MntR is a bacterial transcriptional regulator, and the binder designed against it here is a nanobody.

Target sequence: MRIQHSKEDYLEAILILSEKNPRVRSVDVAEFLSYSKPSISRAITLLQEDGFIELDVNKHILLTKEGKKIASKVYEKHTFFREMLEQAGVDKDTAAADACRIEHAISNKSFDKLKAAYNKNHTAPGGK

Starting nanobody: EVQLVESGGGLVQAGGSLRLSCVASGIDSDIYIMAWYRQPPGNERDWVATIRNFGTDYADSVKGRFTVSRDNAKNTLYLQMNSLEPEDTATYYCWDFFENIWGQGTLVTVSS

The site is mostly helical. One stretch of the target presents Leu15, Ser18, Glu19 and Lys20, and another runs from Lys65 to Thr79, so charged side chains lie among nonpolar patches. Numbering is sequential along each chain and follows no antibody scheme.

All structures and effects on binding come from a prediction model, and none has been measured. Each variant is built from, and compared with, the best design so far, called the parent sequence. Replacements are always in the binder.

## Variant 1

Q: What happens with tryptophan in place of Phe54 in CDR2 and methionine in place of Phe98 in CDR3?

A: The variant ranks better and becomes the parent sequence. Trp54 keeps the old contacts with target Tyr75, Glu76 and Thr79 and also reaches Ser72. Met98 still rests against target Lys68, though without the backbone hydrogen bond. The larger ring may cover the helix better, but either replacement could be responsible.

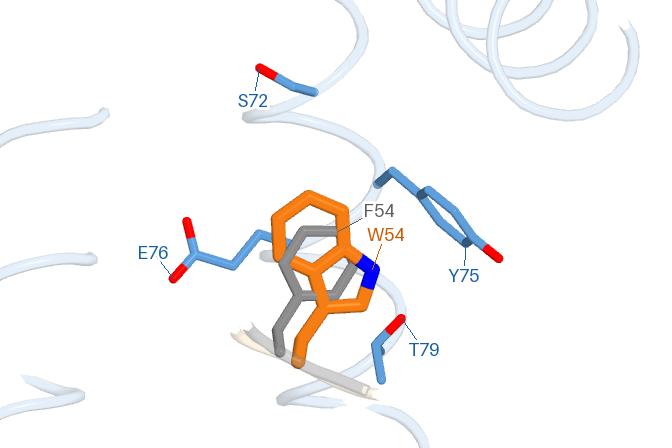
Tryptophan (orange, new) in place of Phe54 (gray, old), with target Ser72, Tyr75, Glu76 and Thr79 in blue. Here and below, any dashes link polar atoms that lie close in one sampled model; the text follows the consensus of the predictions, so the two can differ.

## Variant 2

Q: What about tyrosine in place of Phe97 and leucine in place of Asn100, both in CDR3?

A: Computed binding goes down sharply. In the parent, Phe97 lies against target Leu15, Ser18 and Lys68, while Asn100 only grazes Lys68. The variant has no reliable placement, so its contacts cannot show which replacement matters.

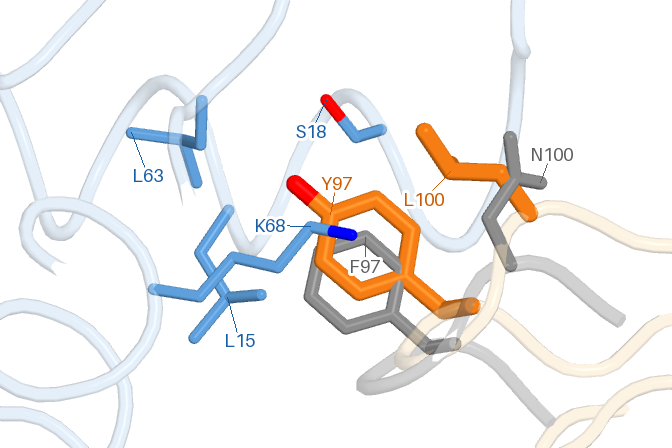
Tyrosine in place of Phe97 and leucine in place of Asn100, near target Leu15, Ser18, Leu63 and Lys68.

## Variant 3

Q: How does asparagine in place of Ile33 in CDR1 fare, with tyrosine in place of Trp54?

A: It scores far below the parent, and the model cannot place it with confidence. Ile33 normally covers target Leu15 and Glu19. A polar amide may suit that leucine poorly, and tyrosine offers less ring surface than tryptophan.

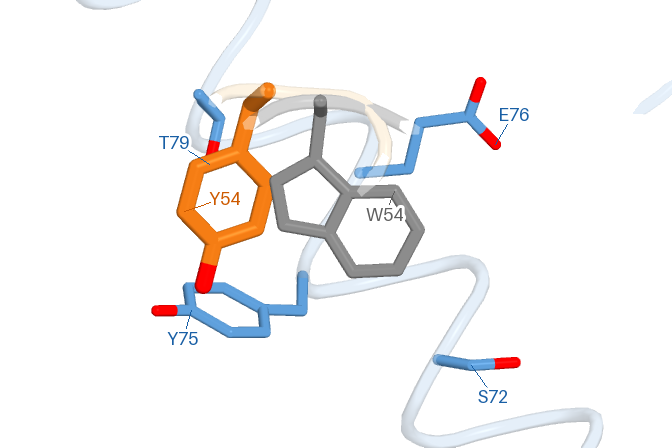
Tyrosine in place of Trp54, overlaid on the parent's pose beside target Ser72, Tyr75, Glu76 and Thr79.

## Variant 4

Q: What follows from phenylalanine in place of Asp57 in CDR2 and isoleucine in place of Met98?

A: Predicted affinity falls steeply, and the pose is uncertain. Phenylalanine cannot form Asp57's salt bridge with target Lys20. Branched isoleucine may also fit against target Lys68 less easily than flexible methionine.

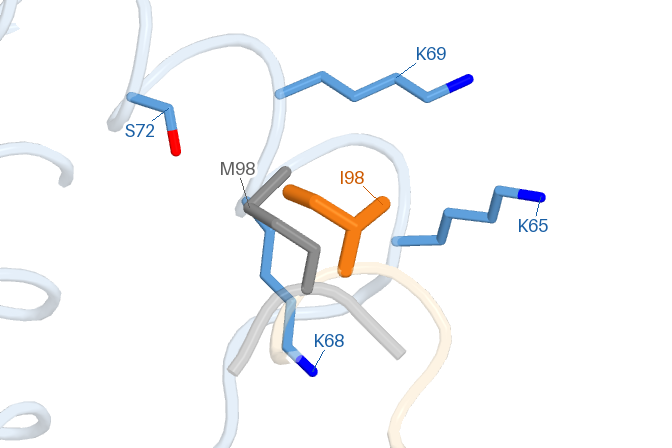
Isoleucine in place of Met98, near target Lys65, Lys68, Lys69 and Ser72.

## Variant 5

Q: And leucine in place of Met98, with aspartate in place of Asn100?

A: This variant ranks worse. Both original residues touch target Lys68, Asn100 only faintly. An acid near a lysine might seem attractive, but no dependable pose emerges to show such a pairing or explain the loss.

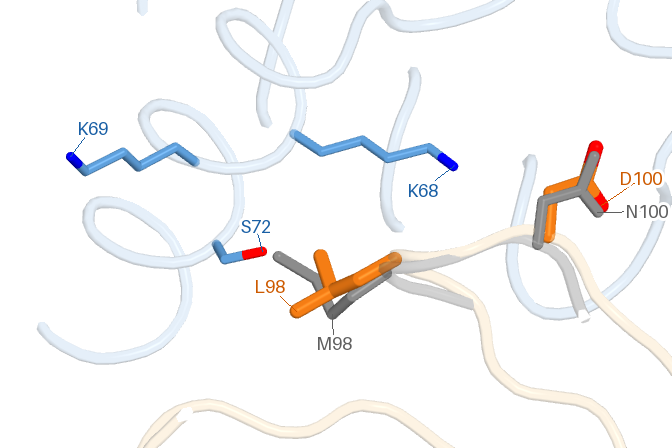
Leucine in place of Met98 and aspartate in place of Asn100, near target Lys68, Lys69 and Ser72.

## Variant 6

Q: What do methionine in place of Phe97 and proline in place of Asn100 do?

A: The variant ranks far worse and has no settled pose. It gives up the ring that meets target Leu15, Ser18 and Lys68, and proline restricts the backbone, which could reshape CDR3.

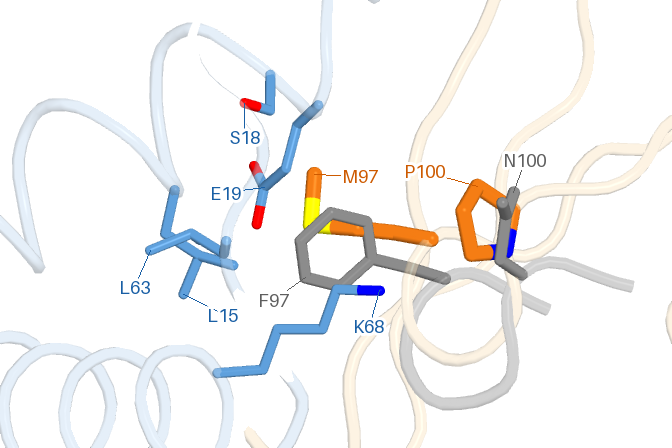
Methionine in place of Phe97 and proline in place of Asn100, near target Leu15, Ser18, Glu19 and Lys68.

## Variant 7

Q: What comes of serine in place of Gly55 in CDR2 and tyrosine in place of Phe97?

A: Predicted affinity rises sharply, and this becomes the parent sequence. Tyr97 keeps phenylalanine's contacts, including the backbone hydrogen bond to target Lys68, and adds packing against Glu19 and a hydrogen bond to Ser18. Ser55 brushes target Thr79, where glycine had no steady contact. The binder's framework Tyr37 gains a hydrogen bond to the target's Lys20 backbone.

The tyrosine hydroxyl is a plausible contributor, although Ser55 may share the credit. Variant 2 also carries Tyr97, so its loss may reflect Leu100 or the absence of Ser55.

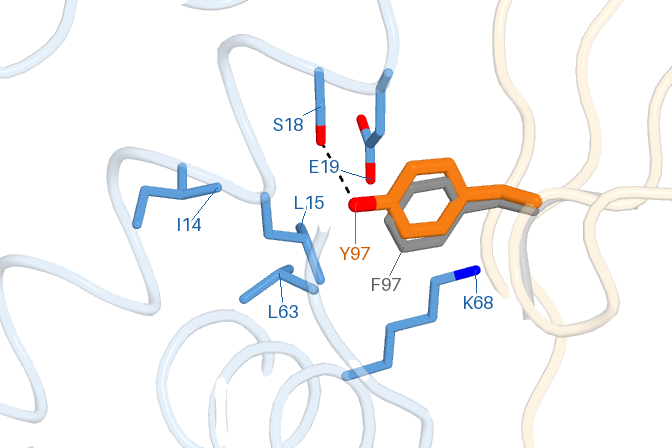
Tyrosine in place of Phe97, among target Leu15, Ser18, Glu19, Leu63 and Lys68.

## Variant 8

Q: What is the effect of asparagine in place of both Ile31 in CDR1 and Thr50 in CDR2?

A: Computed binding goes down. Position 31 still only skims target Ser72, while Asn50 packs and hydrogen bonds with target Glu19, which threonine hardly reached. The contacts do not explain the drop, and an added hydrogen bond evidently guarantees nothing.

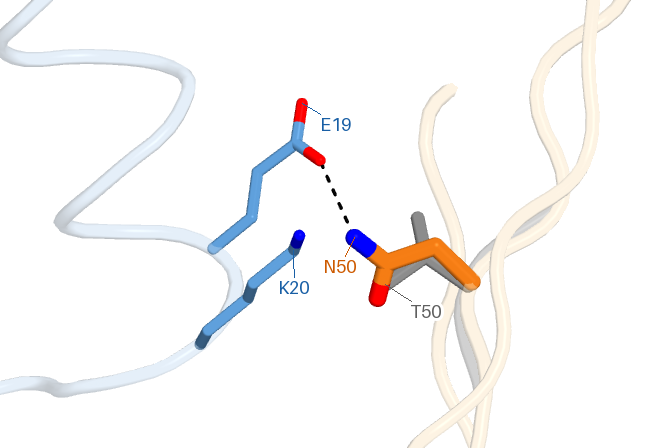
Asparagine in place of Thr50, beside target Glu19 and Lys20.

## Variant 9

Q: How about glutamate in place of Asp57 and serine in place of Met98?

A: The pair scores far below the parent, with no trustworthy pose. Glutamate keeps the charge, but its extra length may misalign the salt bridge with target Lys20. Serine has little side chain to lay against target Lys68, where the parent's Met98 now both packs and makes a backbone hydrogen bond.

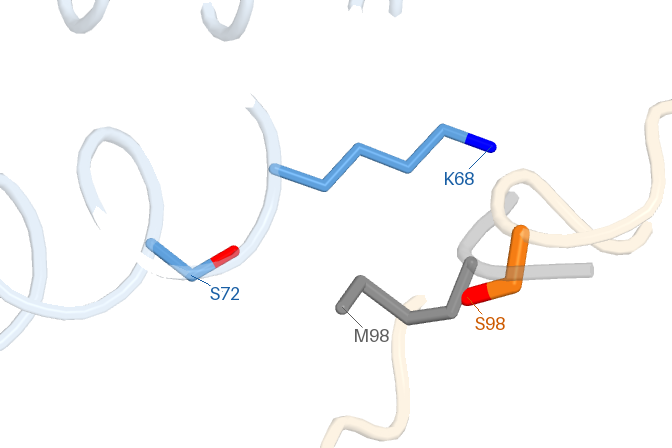
Serine in place of Met98, near target Lys68 and Ser72.

## Variant 10

Q: Where do aspartate in place of Thr50 and lysine in place of Trp54 lead?

A: Predicted affinity falls a long way, and placement is unreliable. Aspartate would put negative charge close to target Glu19, which threonine just touches. Lysine removes the broad ring lying along the target helix from Ser72 to Thr79. Either could be costly.

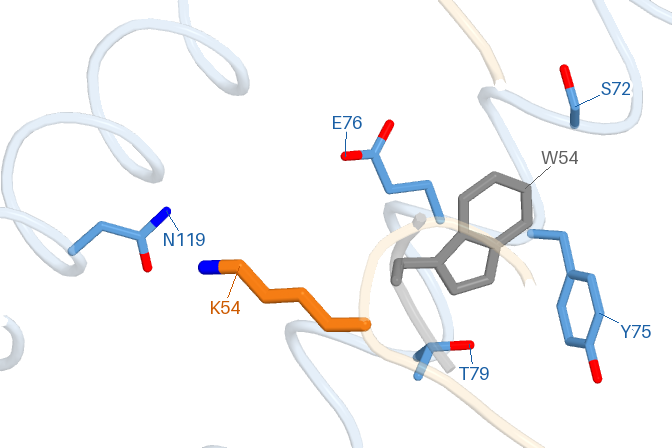
Lysine in place of Trp54, overlaid on the parent's pose near target Ser72, Tyr75, Glu76 and Thr79.

## Variant 11

Q: What changes with asparagine in place of Arg52 in CDR2 and leucine in place of Tyr97?

A: The variant ranks far worse. Asn52 hydrogen bonds to target Glu19 and Tyr75, but arginine's salt bridge with Glu19 and packing against Tyr75 are gone. Leu97 loses the hydrogen bond to target Ser18 and the packing against Lys68.

Elsewhere, the binder's Ile31 and Thr50 gain contacts, while Tyr37 and Trp54 each lose one and framework Glu44 loses a salt bridge with target Arg23. The new contacts apparently cannot make up for the lost ones.

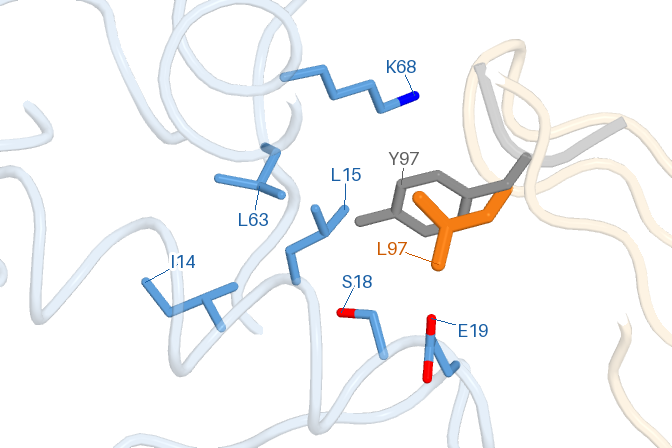
Leucine in place of Tyr97, among target Leu15, Ser18, Glu19 and Lys68.

## Variant 12

Q: What if phenylalanine stands in place of both Trp54 and Tyr97?

A: Computed binding goes down. Phe54 no longer reaches target Ser72, and Phe97 keeps its packing but cannot hydrogen bond to target Ser18. The binder's Ile33 also leaves target Leu15, while Ile31 meets target Lys69. This supports the value of Trp54 and Tyr97 together, without separating them.

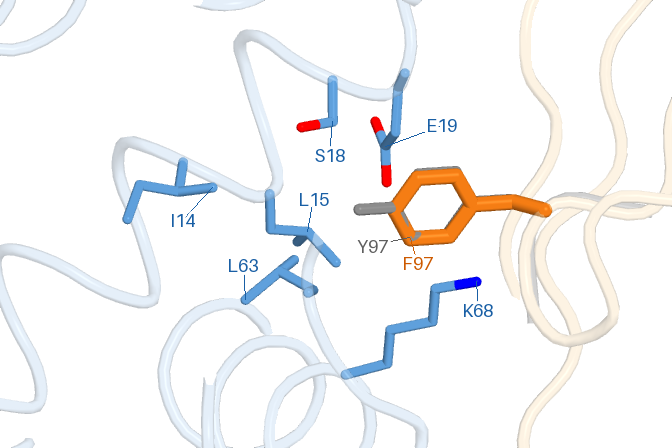
Phenylalanine in place of Tyr97, among target Leu15, Ser18, Glu19 and Lys68.

## Variant 13

Q: How do tyrosine in place of Ile31 and asparagine in place of Trp95 in CDR3 compare with the parent?

A: They score below it. Tyr31 settles against target Lys69, but Asn95 loses tryptophan's contact with target Glu19. The binder's Ile33 comes away from target Leu15 and Glu19, and Tyr37 loses its bond to the Lys20 backbone. The bulk of Trp95 may help support these neighboring contacts.

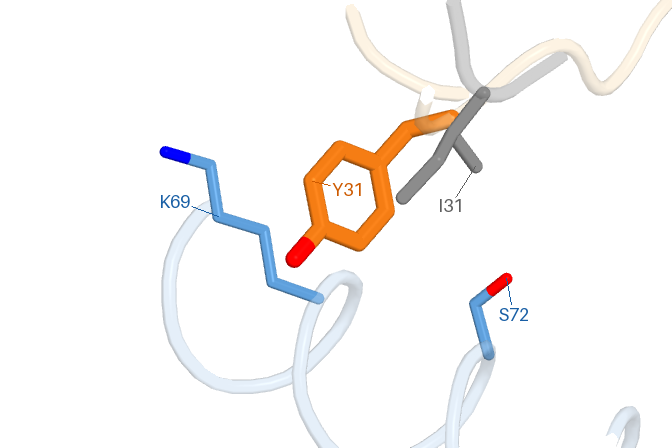
Tyrosine in place of Ile31, near target Lys69 and Ser72.

## Variant 14

Q: What results from proline in place of Ile33 and leucine in place of Arg52?

A: Predicted affinity falls heavily, and no clear pose remains. Both original residues meet target Glu19. Leucine cannot supply arginine's opposing charge, and proline may distort the backbone or cover target Leu15 poorly.

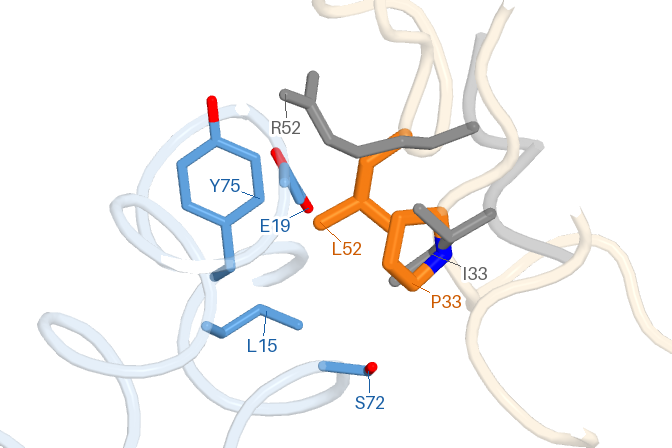
Leucine in place of Arg52 and proline in place of Ile33, near target Leu15, Glu19 and Tyr75.

## Variant 15

Q: What about arginine in place of Trp54 and histidine in place of Ser55?

A: This ranks far worse, with an uncertain placement. Arginine could in principle pair with target Glu76, but it lacks tryptophan's broad ring. Histidine may also crowd target Thr79, which serine merely brushes.

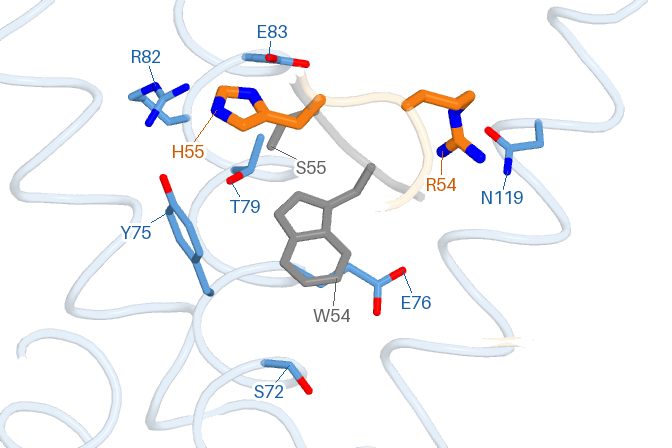
Arginine in place of Trp54 and histidine in place of Ser55, overlaid on the parent's pose near target Tyr75, Glu76, Thr79 and Glu83.

## Variant 16

Q: What do glutamate in place of Arg52 and serine in place of Tyr97 bring?

A: Computed binding goes down greatly, and the model finds no convincing pose. Glu52 would face target Glu19 with a like charge, probably turning attraction into repulsion. Serine keeps a hydroxyl but lacks the ring that spans target Leu15 to Lys68.

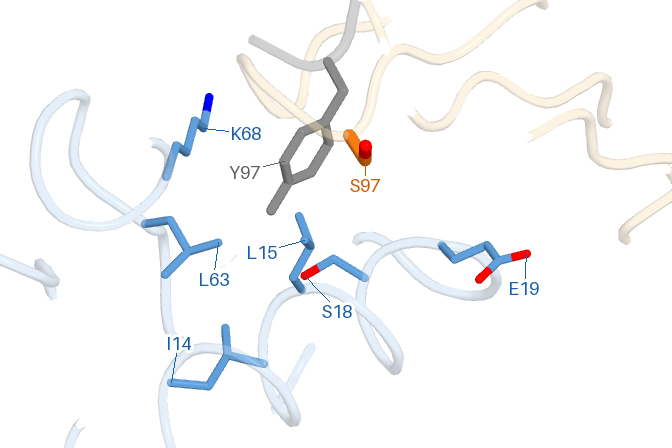
Serine in place of Tyr97, near target Leu15, Ser18, Glu19 and Lys68.

## Variant 17

Q: How does arginine in place of Trp95 do, alongside tryptophan in place of Tyr97?

A: It scores below the parent. Despite its charge, Arg95 makes no steady contact with target Glu19. Trp97 extends the packing to target Leu63 but loses the hydrogen bond to Ser18, and the binder's Tyr37 loses its bond to the Lys20 backbone. A larger ring does not appear to offset these losses.

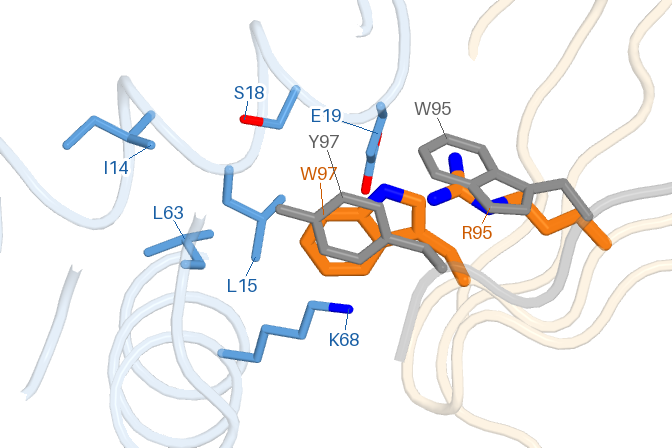
Tryptophan in place of Tyr97 and arginine in place of Trp95, near target Leu15, Ser18, Glu19, Leu63 and Lys68.

## Variant 18

Q: What happens with leucine in place of Met34 in CDR1 and threonine in place of Asn53 in CDR2?

A: Predicted affinity rises, and both replacements are kept. Neither position steadily touches the target before or after, and the binder's Tyr37 loses its bond to the target's Lys20 backbone. The contacts therefore do not explain the gain, though an effect on loop shape is possible.

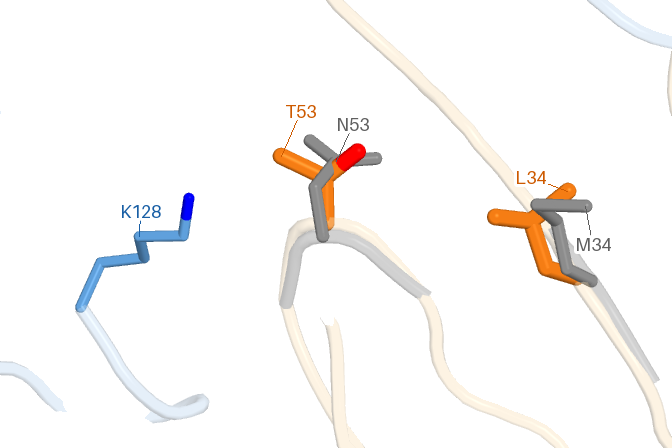
Threonine in place of Asn53 and leucine in place of Met34, with target Lys128.

## What the target wants

Variant 18 is the best overall. It ranks far better than the starting nanobody, has a confidently predicted interface, and carries Leu34, Thr53, Trp54, Ser55, Tyr97 and Met98.

Final sequence: EVQLVESGGGLVQAGGSLRLSCVASGIDSDIYILAWYRQPPGNERDWVATIRTWSTDYADSVKGRFTVSRDNAKNTLYLQMNSLEPEDTATYYCWDYMENIWGQGTLVTVSS

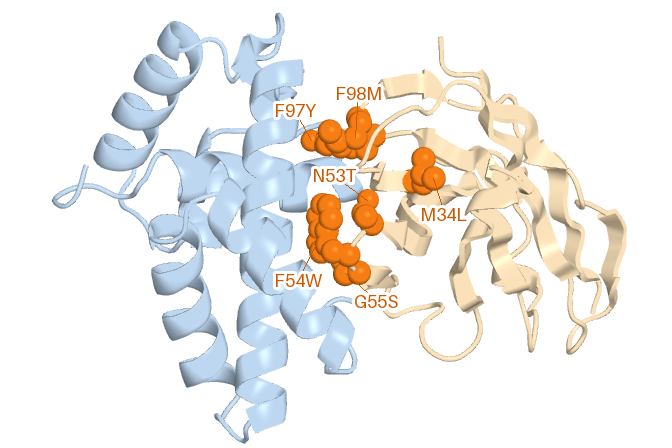
The final complex, with the target pale blue, the binder pale orange and side chains that differ from the start as orange spheres.

Because replacements come in pairs, preferences at single positions are inferences. The predictions favor two well-fitted rings on the binder: tryptophan at 54, along the target helix from Ser72 to Thr79, and tyrosine at 97, covering target Leu15 and hydrogen bonding to Ser18. They also favor nonpolar support, with Ile33 against target Leu15, Trp95 against Glu19 and flexible Met98 along Lys68.

Opposite charges complete the modelled interface. The binder's Arg52 pairs with target Glu19, Asp57 with Lys20, Glu44 with Arg23 and Glu99 with Lys65, though the Glu44 and Glu99 positions are never varied. Framework Tyr37 and Trp47 also rest against target Lys20.

The predictions argue against shrinking the aromatic side chains or swapping them for charged ones, placing acids near target Glu19, disturbing Arg52 or Asp57, and putting proline at 33 or 100. They favor new polar contacts that leave the existing packing and charge pairs intact.